# A minibinder on the helical face of a DUF4404 protein

The binder covers a mostly helical surface of a DUF4404 family protein from an Anaerolineales bacterium, and the sequence used may be just one domain of that protein. The surface mixes histidines, charged residues and small nonpolar side chains, with a loop at one end. The 90-residue binder meets it mainly through its second and third helices.

Target sequence: MDNKENQTQVHTLLRQLHHELRHVDQISDRDRELLNHLSQHLEAALAQAGQPDEPLSSRLEAAVAELTTTHATIVSLLNQISAALSNMGI

Starting binder: MSKVDKAYKEIIKIAKKALKEADEKELKKLLKKMRKLDHDIYVKVIRLIRQGLHKGEEYKRLSSYEKRLMRLIRRISRRYRRLKRLRRRQ

Modelled complex:
Amino acid sequence: MDNKENQTQVHTLLRQLHHELRHVDQISDRDRELLNHLSQHLEAALAQAGQPDEPLSSRLEAAVAELTTTHATIVSLLNQISAALSNMGI
Amino acid sequence: MSKVDKAYKEIIKIAKKALKEADEKELKKLLKKMRKLDHDIYVKVIRLIRQGLHKGEEYKRLSSYEKRLMRLIRRISRRYRRLKRLRRRQ
């Protein structure tokens, strides 16, 4: 799978994450805001030409370290995003 | 004024000038610095969210820095790639 396909997958997963965040009731306001911020940051970073010097996976990991949610769908989406970023080498 | 405020103001000044005047090597070095600062600000913002401070003045200020910095990174990246393509055609 090439980087264009992986990038499209990340965008799709981020859209799914946004959808879940709008509909889920059982997460804290802090977790919701943190996930929205992560999503916006990743979208903006993916729009950049060229590779960042620091991998985007590091930013995902930093955000996940601050989360308290155990919501299964959200955790699954975050794992899939992490895998896609890893496949891109970012 | 904090360290991050000073670093932000300085890098914005340099970036605006670089959009008009910098050569390929200067743009490459600037992008490394901008991306490092972007990550530092990102970490500070997610920690403010975790602390429940995501409606305060520090959060608002750093979030605006982050948004502006990412827009400039995109523009600097675009100019860097254009100059790199022109060099390779020669």

All structures and binding effects described here come from computational prediction, not from laboratory measurement. Each design edits the running best, initially the starting binder, and is compared with it. Edits always refer to binder residues.

## Around the target's H37 and H41

Binding strength for the Y42T variant is predicted to be far lower than for the running best. Binder Y42, on helix 2, lies against target H37, H41 and R59 and hydrogen bonds to the R59 backbone. With threonine, no reliable complex emerges. Its short side chain probably cannot span the two target helices as the aromatic ring does.

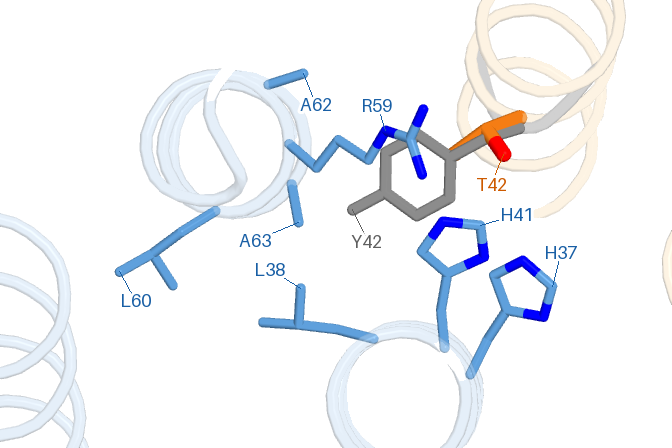
Y42T laid onto the earlier pose near target H37, H41 and R59, with the old side chain gray, the new one orange and target residues blue. Only one of the repeated predictions is pictured each time, with dashes for its possible hydrogen bonds; the text goes by what most predictions agree on, which may be fewer bonds.

With E66L, the binder is predicted to underperform the running best by a wide margin. Binder E66, on helix 3, hydrogen bonds to target H37 and H41, and the leucine variant has no dependable pose. Leucine cannot make those bonds, and its branched, nonpolar bulk may fit poorly beside the histidines.

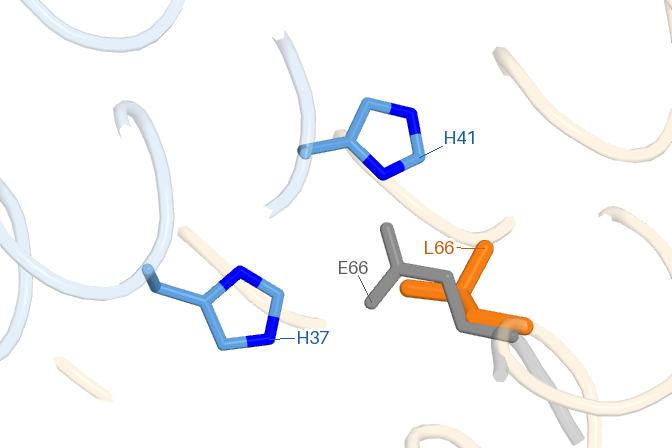
E66L beside target H37 and H41.

Applied together, Q51K/E66A/M70L are predicted to benefit binding. Binder position 51 goes from grazing target R30 to having no steady contact, and A66 gives up the histidine hydrogen bonds. The pose shifts: where M70 touched target H41, A44 and A45, L70 meets Q40, E43 and A44. Binder D38, H39 and Y42 gain contacts with target A44, H41 and L38, respectively, while several polar links to target R59 disappear.

The glutamate's bonds are evidently dispensable in this arrangement, though no single edit can take the credit. All three carry forward in the new running best.

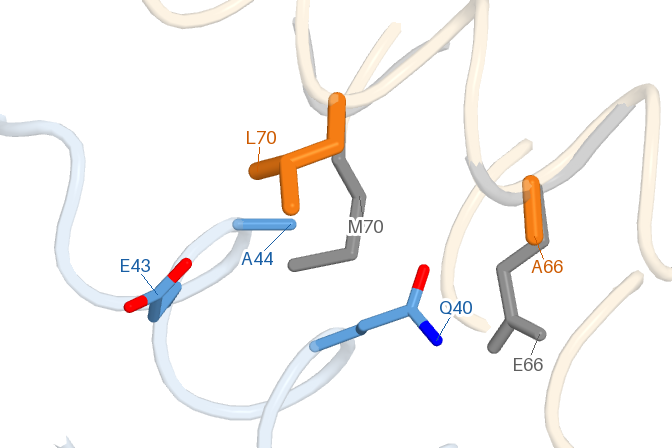
M70L and E66A near target Q40, E43 and A44, with the old binder laid onto the new pose.

The S63E variant's engagement with the target likely fades sharply. Binder S63, on helix 3, hydrogen bonds to target H37, whereas the glutamate variant cannot be placed with confidence. The longer side chain may overshoot the histidine and bring negative charge close to target E33.

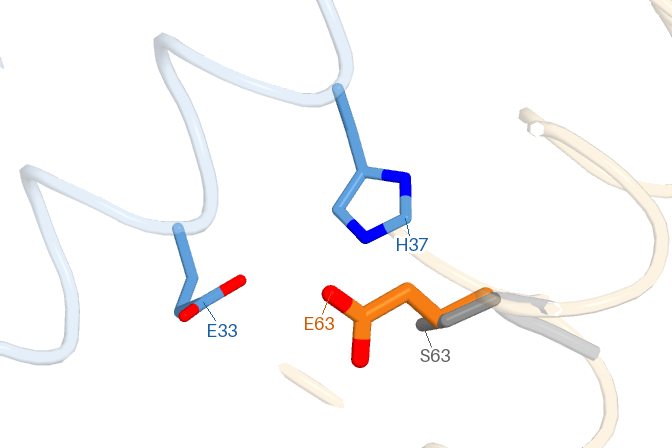
S63E near target E33 and H37.

## Binder helix 2 and the target's R59

Predicted binding strength for the H39D variant is higher than for the running best. Binder H39 rests against target H41 and R59. Aspartate keeps the H41 contact and forms a salt bridge with R59, a pairing of opposite charges that plausibly explains the gain. Binder Y42 also regains contact with R59, and binder S77 hydrogen bonds to the backbone of target A47. H39D joins the running best.

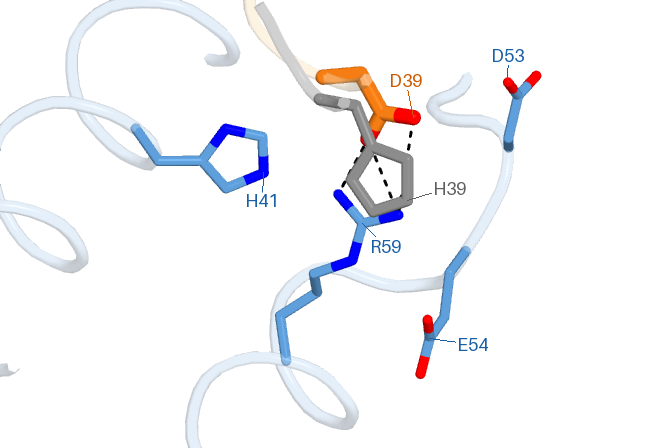
H39D with target H41, D53, E54 and R59.

Carrying R35F/S63E/A66H, the binder is expected to fall far short of the running best. Binder R35 lies along target A45, Q48 and P52 and hydrogen bonds to the backbone of target Q51. Binder S63 bonds to target H37, and A66 only brushes target Q40. The variant has no trustworthy pose. Because S63E was already damaging alone, this design says little about the other two edits.

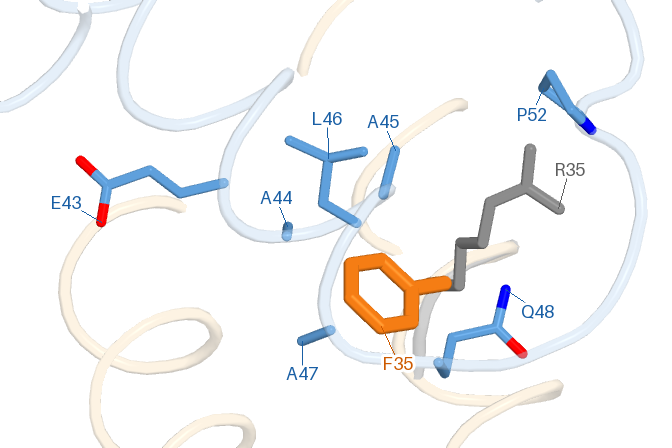
R35F laid onto the earlier pose near target A45, Q48 and P52.

In combination, Y42S/V45T are predicted to be highly detrimental to binding. Binder Y42 now touches target H37, L38, H41 and R59, while V45 leans on H37. With both replaced, the modelled binder finds no convincing position. Losing the ring could be enough, as Y42T suggests, so the effect of a more polar residue at 45 remains unknown.

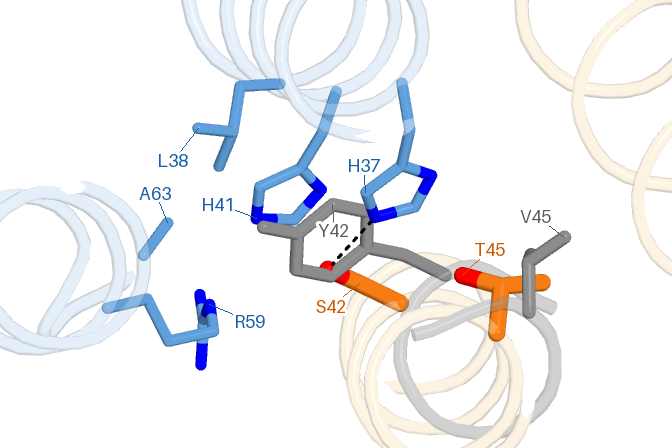
Y42S and V45T near target H37, L38, H41 and R59.

The D39F variant's hold on the target likely weakens greatly. Phenylalanine removes the charge that pairs binder D39 with target R59, and no well-defined complex results. The earlier histidine held a pose without that salt bridge, so the larger, wholly nonpolar ring is probably also a poor match for this polar spot.

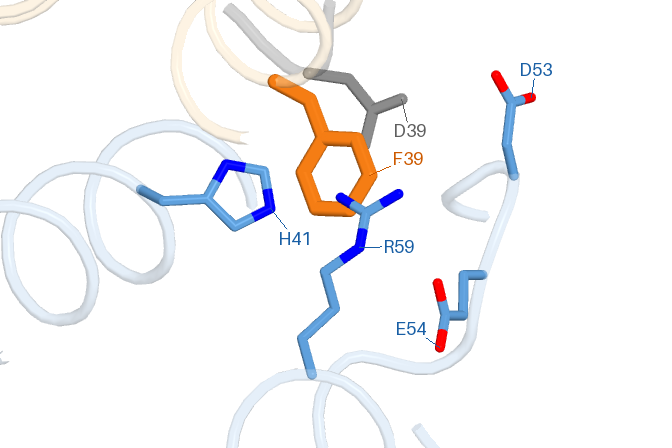
D39F laid onto the earlier pose near target H41, D53, E54 and R59.

Binding strength for the L31I/D38E/R50M variant is computed to be far below that of the running best. These positions are spread along helix 2: L31 touches target Q48, D38 hydrogen bonds to target H41 and contacts A44, and R50 forms a salt bridge with target E66. The variant's placement is uncertain. Methionine cannot keep the salt bridge, and glutamate may be too long for the H41 bond, but these effects cannot be separated.

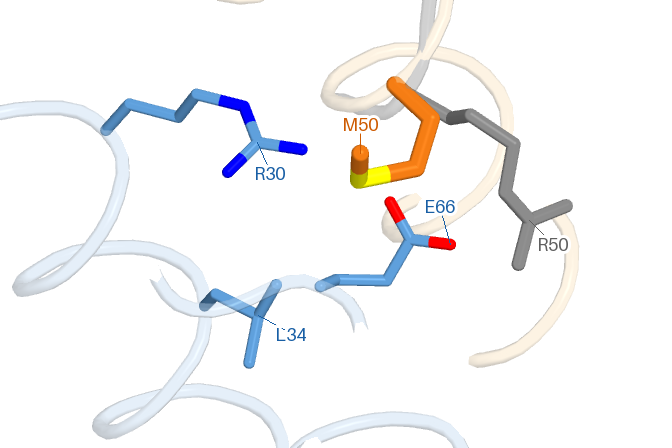
R50M laid onto the earlier pose near target R30, L34 and E66.

## The patch at the target's R30 and L34

With I49V, the binder is predicted to underperform the running best. Binder I49, late in helix 2, nestles against target R30, E33 and L34. Valine, one carbon smaller, retains R30 and L34 but loses E33. Binder I46 picks up a contact with L34, yet this apparently does not make up for the looser fit.

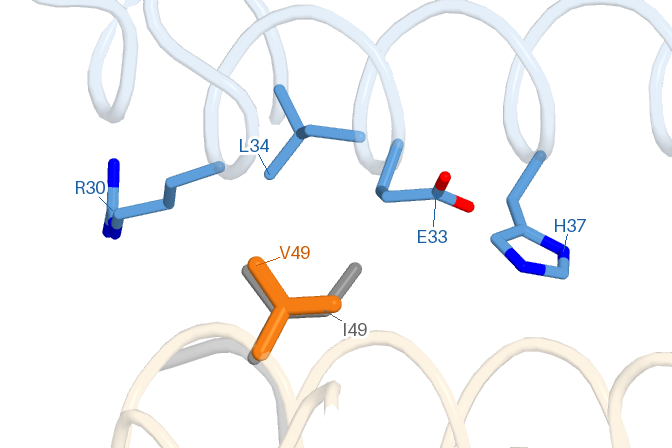
I49V with target R30, E33, L34 and H37.

Applied as a pair, I49W/A66H are predicted to harm binding severely. The edits enlarge both the binder residue facing target R30, E33 and L34 and the alanine that skims target Q40. No credible pose remains. Tryptophan may overfill the space that isoleucine occupies, but histidine at 66 could also be responsible, and neither is tested alone.

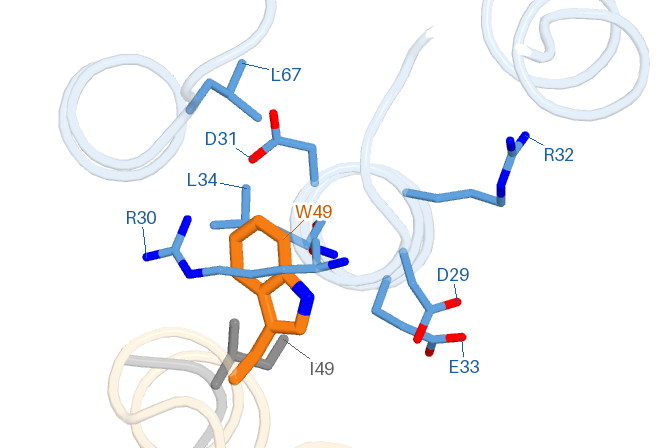
I49W laid onto the earlier pose near target R30, E33 and L34.

## Along binder helix 3

The S77A variant's engagement with the target likely remains about steady. Binder S77 hydrogen bonds to the backbone of target A47, and alanine replaces that bond with a simple contact to the same residue. Either small side chain appears adequate at this edge of the interface. The running best keeps serine.

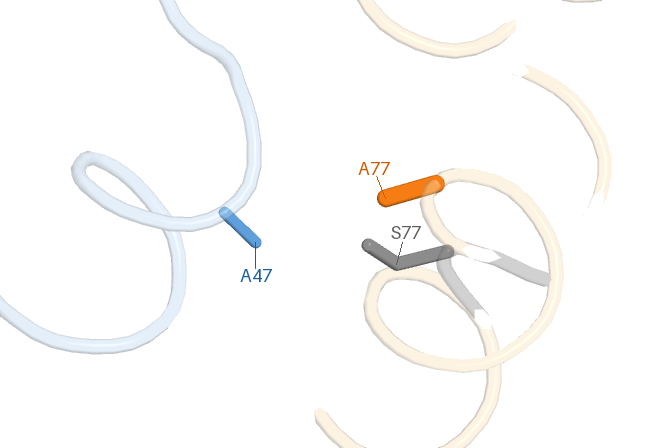
S77A beside target A47.

Predicted binding strength for the L70A variant is roughly level with the running best. Binder L70 covers target Q40, E43 and A44, while alanine reaches only Q40, and binder S77 gains a contact with target A47. Leucine's extra coverage seems to add little, a reminder that a visible contact need not be an important one. L70 stays.

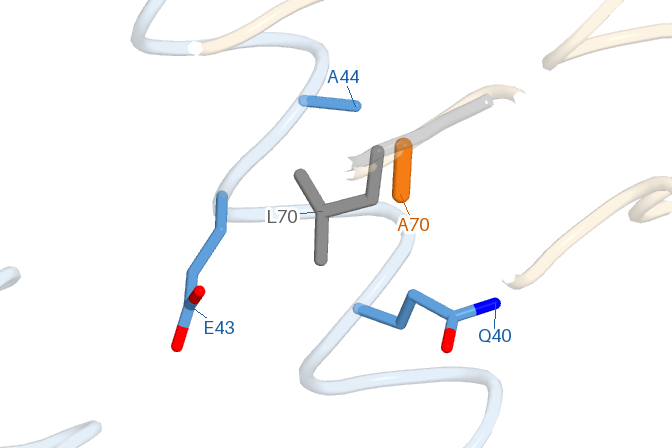
L70A with target Q40, E43 and A44.

Given K67L, the binder is expected to perform far worse than the running best. Binder K67 makes only glancing contact with target Q40, yet the leucine variant has no reliable pose. The contacts do not explain so large an effect.

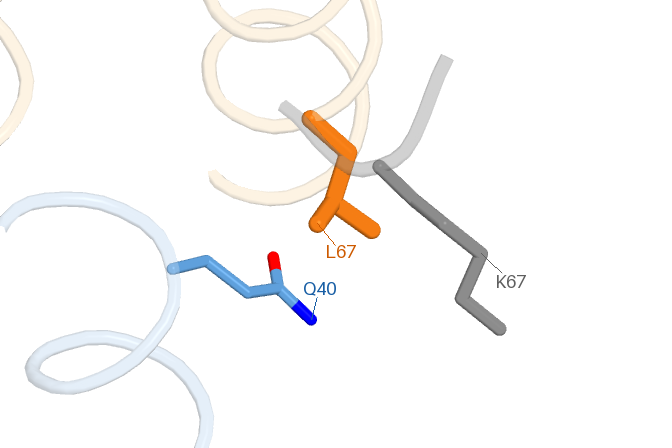
K67L near target Q40.

Together, D38N/Y59F are predicted to be roughly neutral for binding. On helix 2, binder N38 keeps the hydrogen bond to target H41 but loses contact with A44. On helix 3, F59 still lies against target E33 and H37, without the tyrosine's hydrogen bonds to them. Elsewhere, binder R35 and I73 gain contacts with target A49 and Q48, while binder R35 and D39 lose target A45 and H41, respectively.

Neither the charge at 38 nor the hydroxyl at 59 looks essential, although opposing effects could cancel. Neither edit is carried forward.

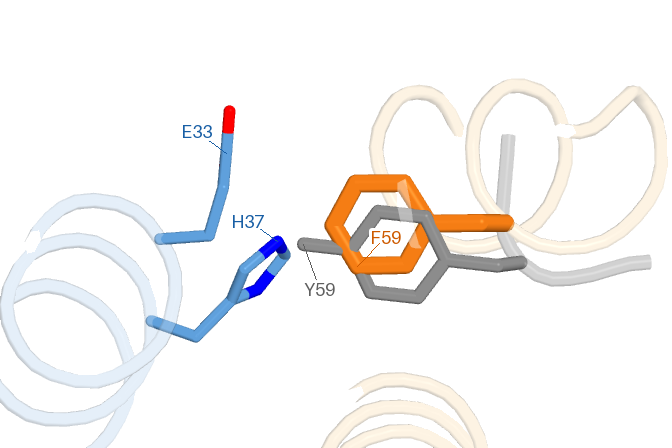
Y59F beside target E33 and H37.

## From the central histidines to the target's loop

The Y42E/L70Y/I73F variant's engagement with the target likely drops steeply. Glutamate replaces the binder ring that spans target H37, L38, H41 and R59. Aromatics replace L70, which faces target Q40, E43 and A44, and I73, which grazes target A44 and A47. The complex can no longer be modelled with confidence. Removing Y42 is a plausible cause, though crowding along helix 3 may contribute.

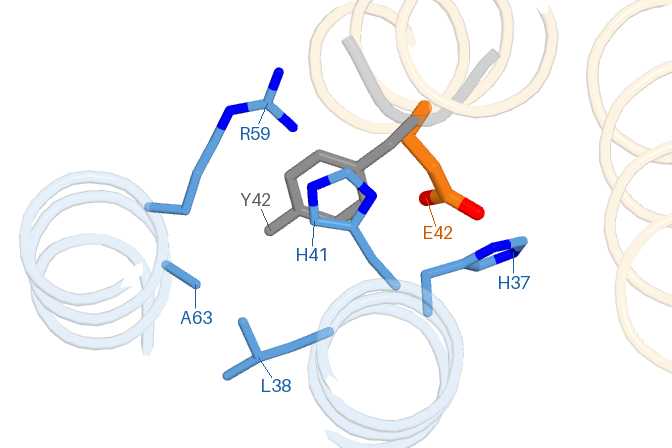
Y42E among target H37, L38, H41 and R59.

Binding strength for the L27A/R35Y variant is predicted to exceed that of the running best. Binder position 27 has no steady target contact before or after. Y35 gives up the arginine's hydrogen bond to the target Q51 backbone but keeps the contacts with A45, Q48 and P52. It also reaches target A44 and H41, hydrogen bonding to the latter, and binder K28 gains a contact with target A49.

A flat ring with a polar tip seems well suited to small alanines bordered by a histidine. That makes R35Y the likelier contributor, although it is not tested alone. Both edits enter the running best.

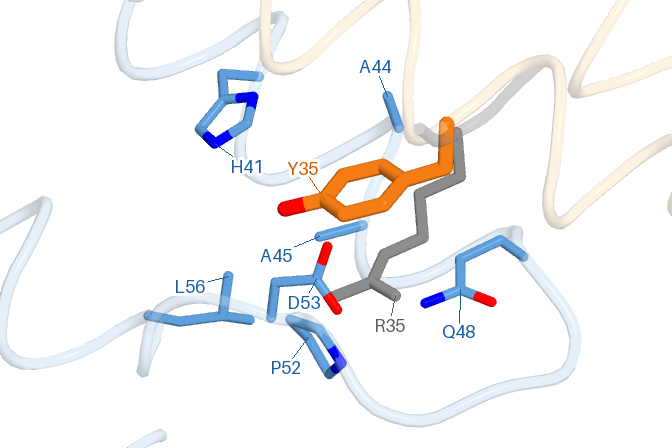
R35Y with target H41, A44, A45, Q48 and P52.

With Y42I/L70F, the binder is predicted to lag far behind the running best. Isoleucine replaces the ring against target H37, L38, H41 and R59, and phenylalanine enlarges the side chain facing target Q40, E43 and A44. No dependable pose is found. Nonpolar character alone may not substitute for tyrosine's shape and reach, but L70F could share the blame.

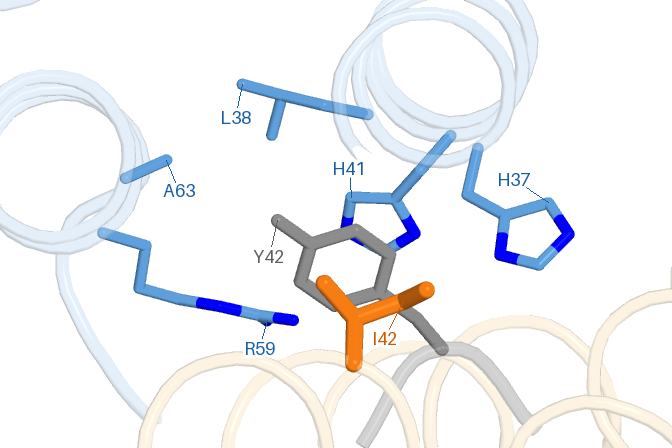
Y42I among target H37, L38, H41 and R59.

## What this surface asks of a binder

The best design overall carries L27A/R35Y/H39D/Q51K/E66A/M70L. It is predicted to bind far better than the starting binder, with a confidently modelled interface.

Final binder: MSKVDKAYKEIIKIAKKALKEADEKEAKKLLKKMYKLDDDIYVKVIRLIRKGLHKGEEYKRLSSYAKRLLRLIRRISRRYRRLKRLRRRQ

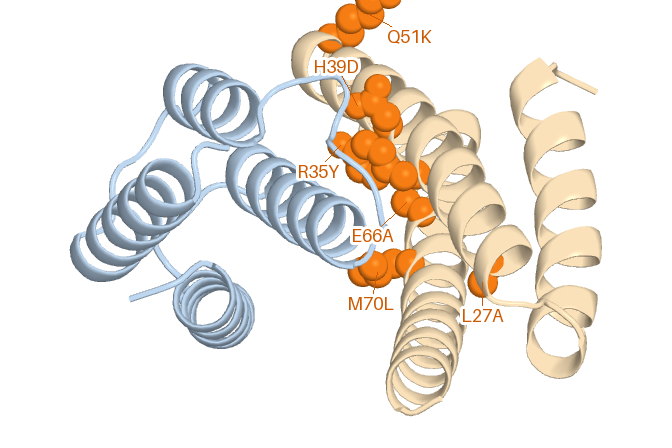
The final complex, with the target pale blue, the binder pale orange and side chains that differ from the start shown as orange spheres.

The predictions favor an interface carried by binder helix 2. Tyrosine at 42 bridges target H37, L38, H41 and R59, and every design that replaces it fares far worse, although only threonine is tested alone. Tyrosine at 35 appears to suit the stretch from target H41 to P52. Aspartate at 39 complements target R59, and isoleucine at 49 suits the patch around target L34 better than valine. Binder position 38 hydrogen bonds to target H41 as either aspartate or asparagine, while binder K36, R50 and R74 form salt bridges with target D53, E66 and E43, whose individual value is untested.

On helix 3, the predictions favor serine at 63 for bonding to target H37 and lysine over leucine at 67, with alanine at 66 in the best design. They tolerate alanine at 70 or 77, and phenylalanine at 59 alongside D38N. They argue against shrinking binder positions 42 and 49, and against phenylalanine at 39, glutamate at 63 or leucine at 66. Large rings at 49, 66, 70 and 73 also merit caution, though they appear only in combination with other edits.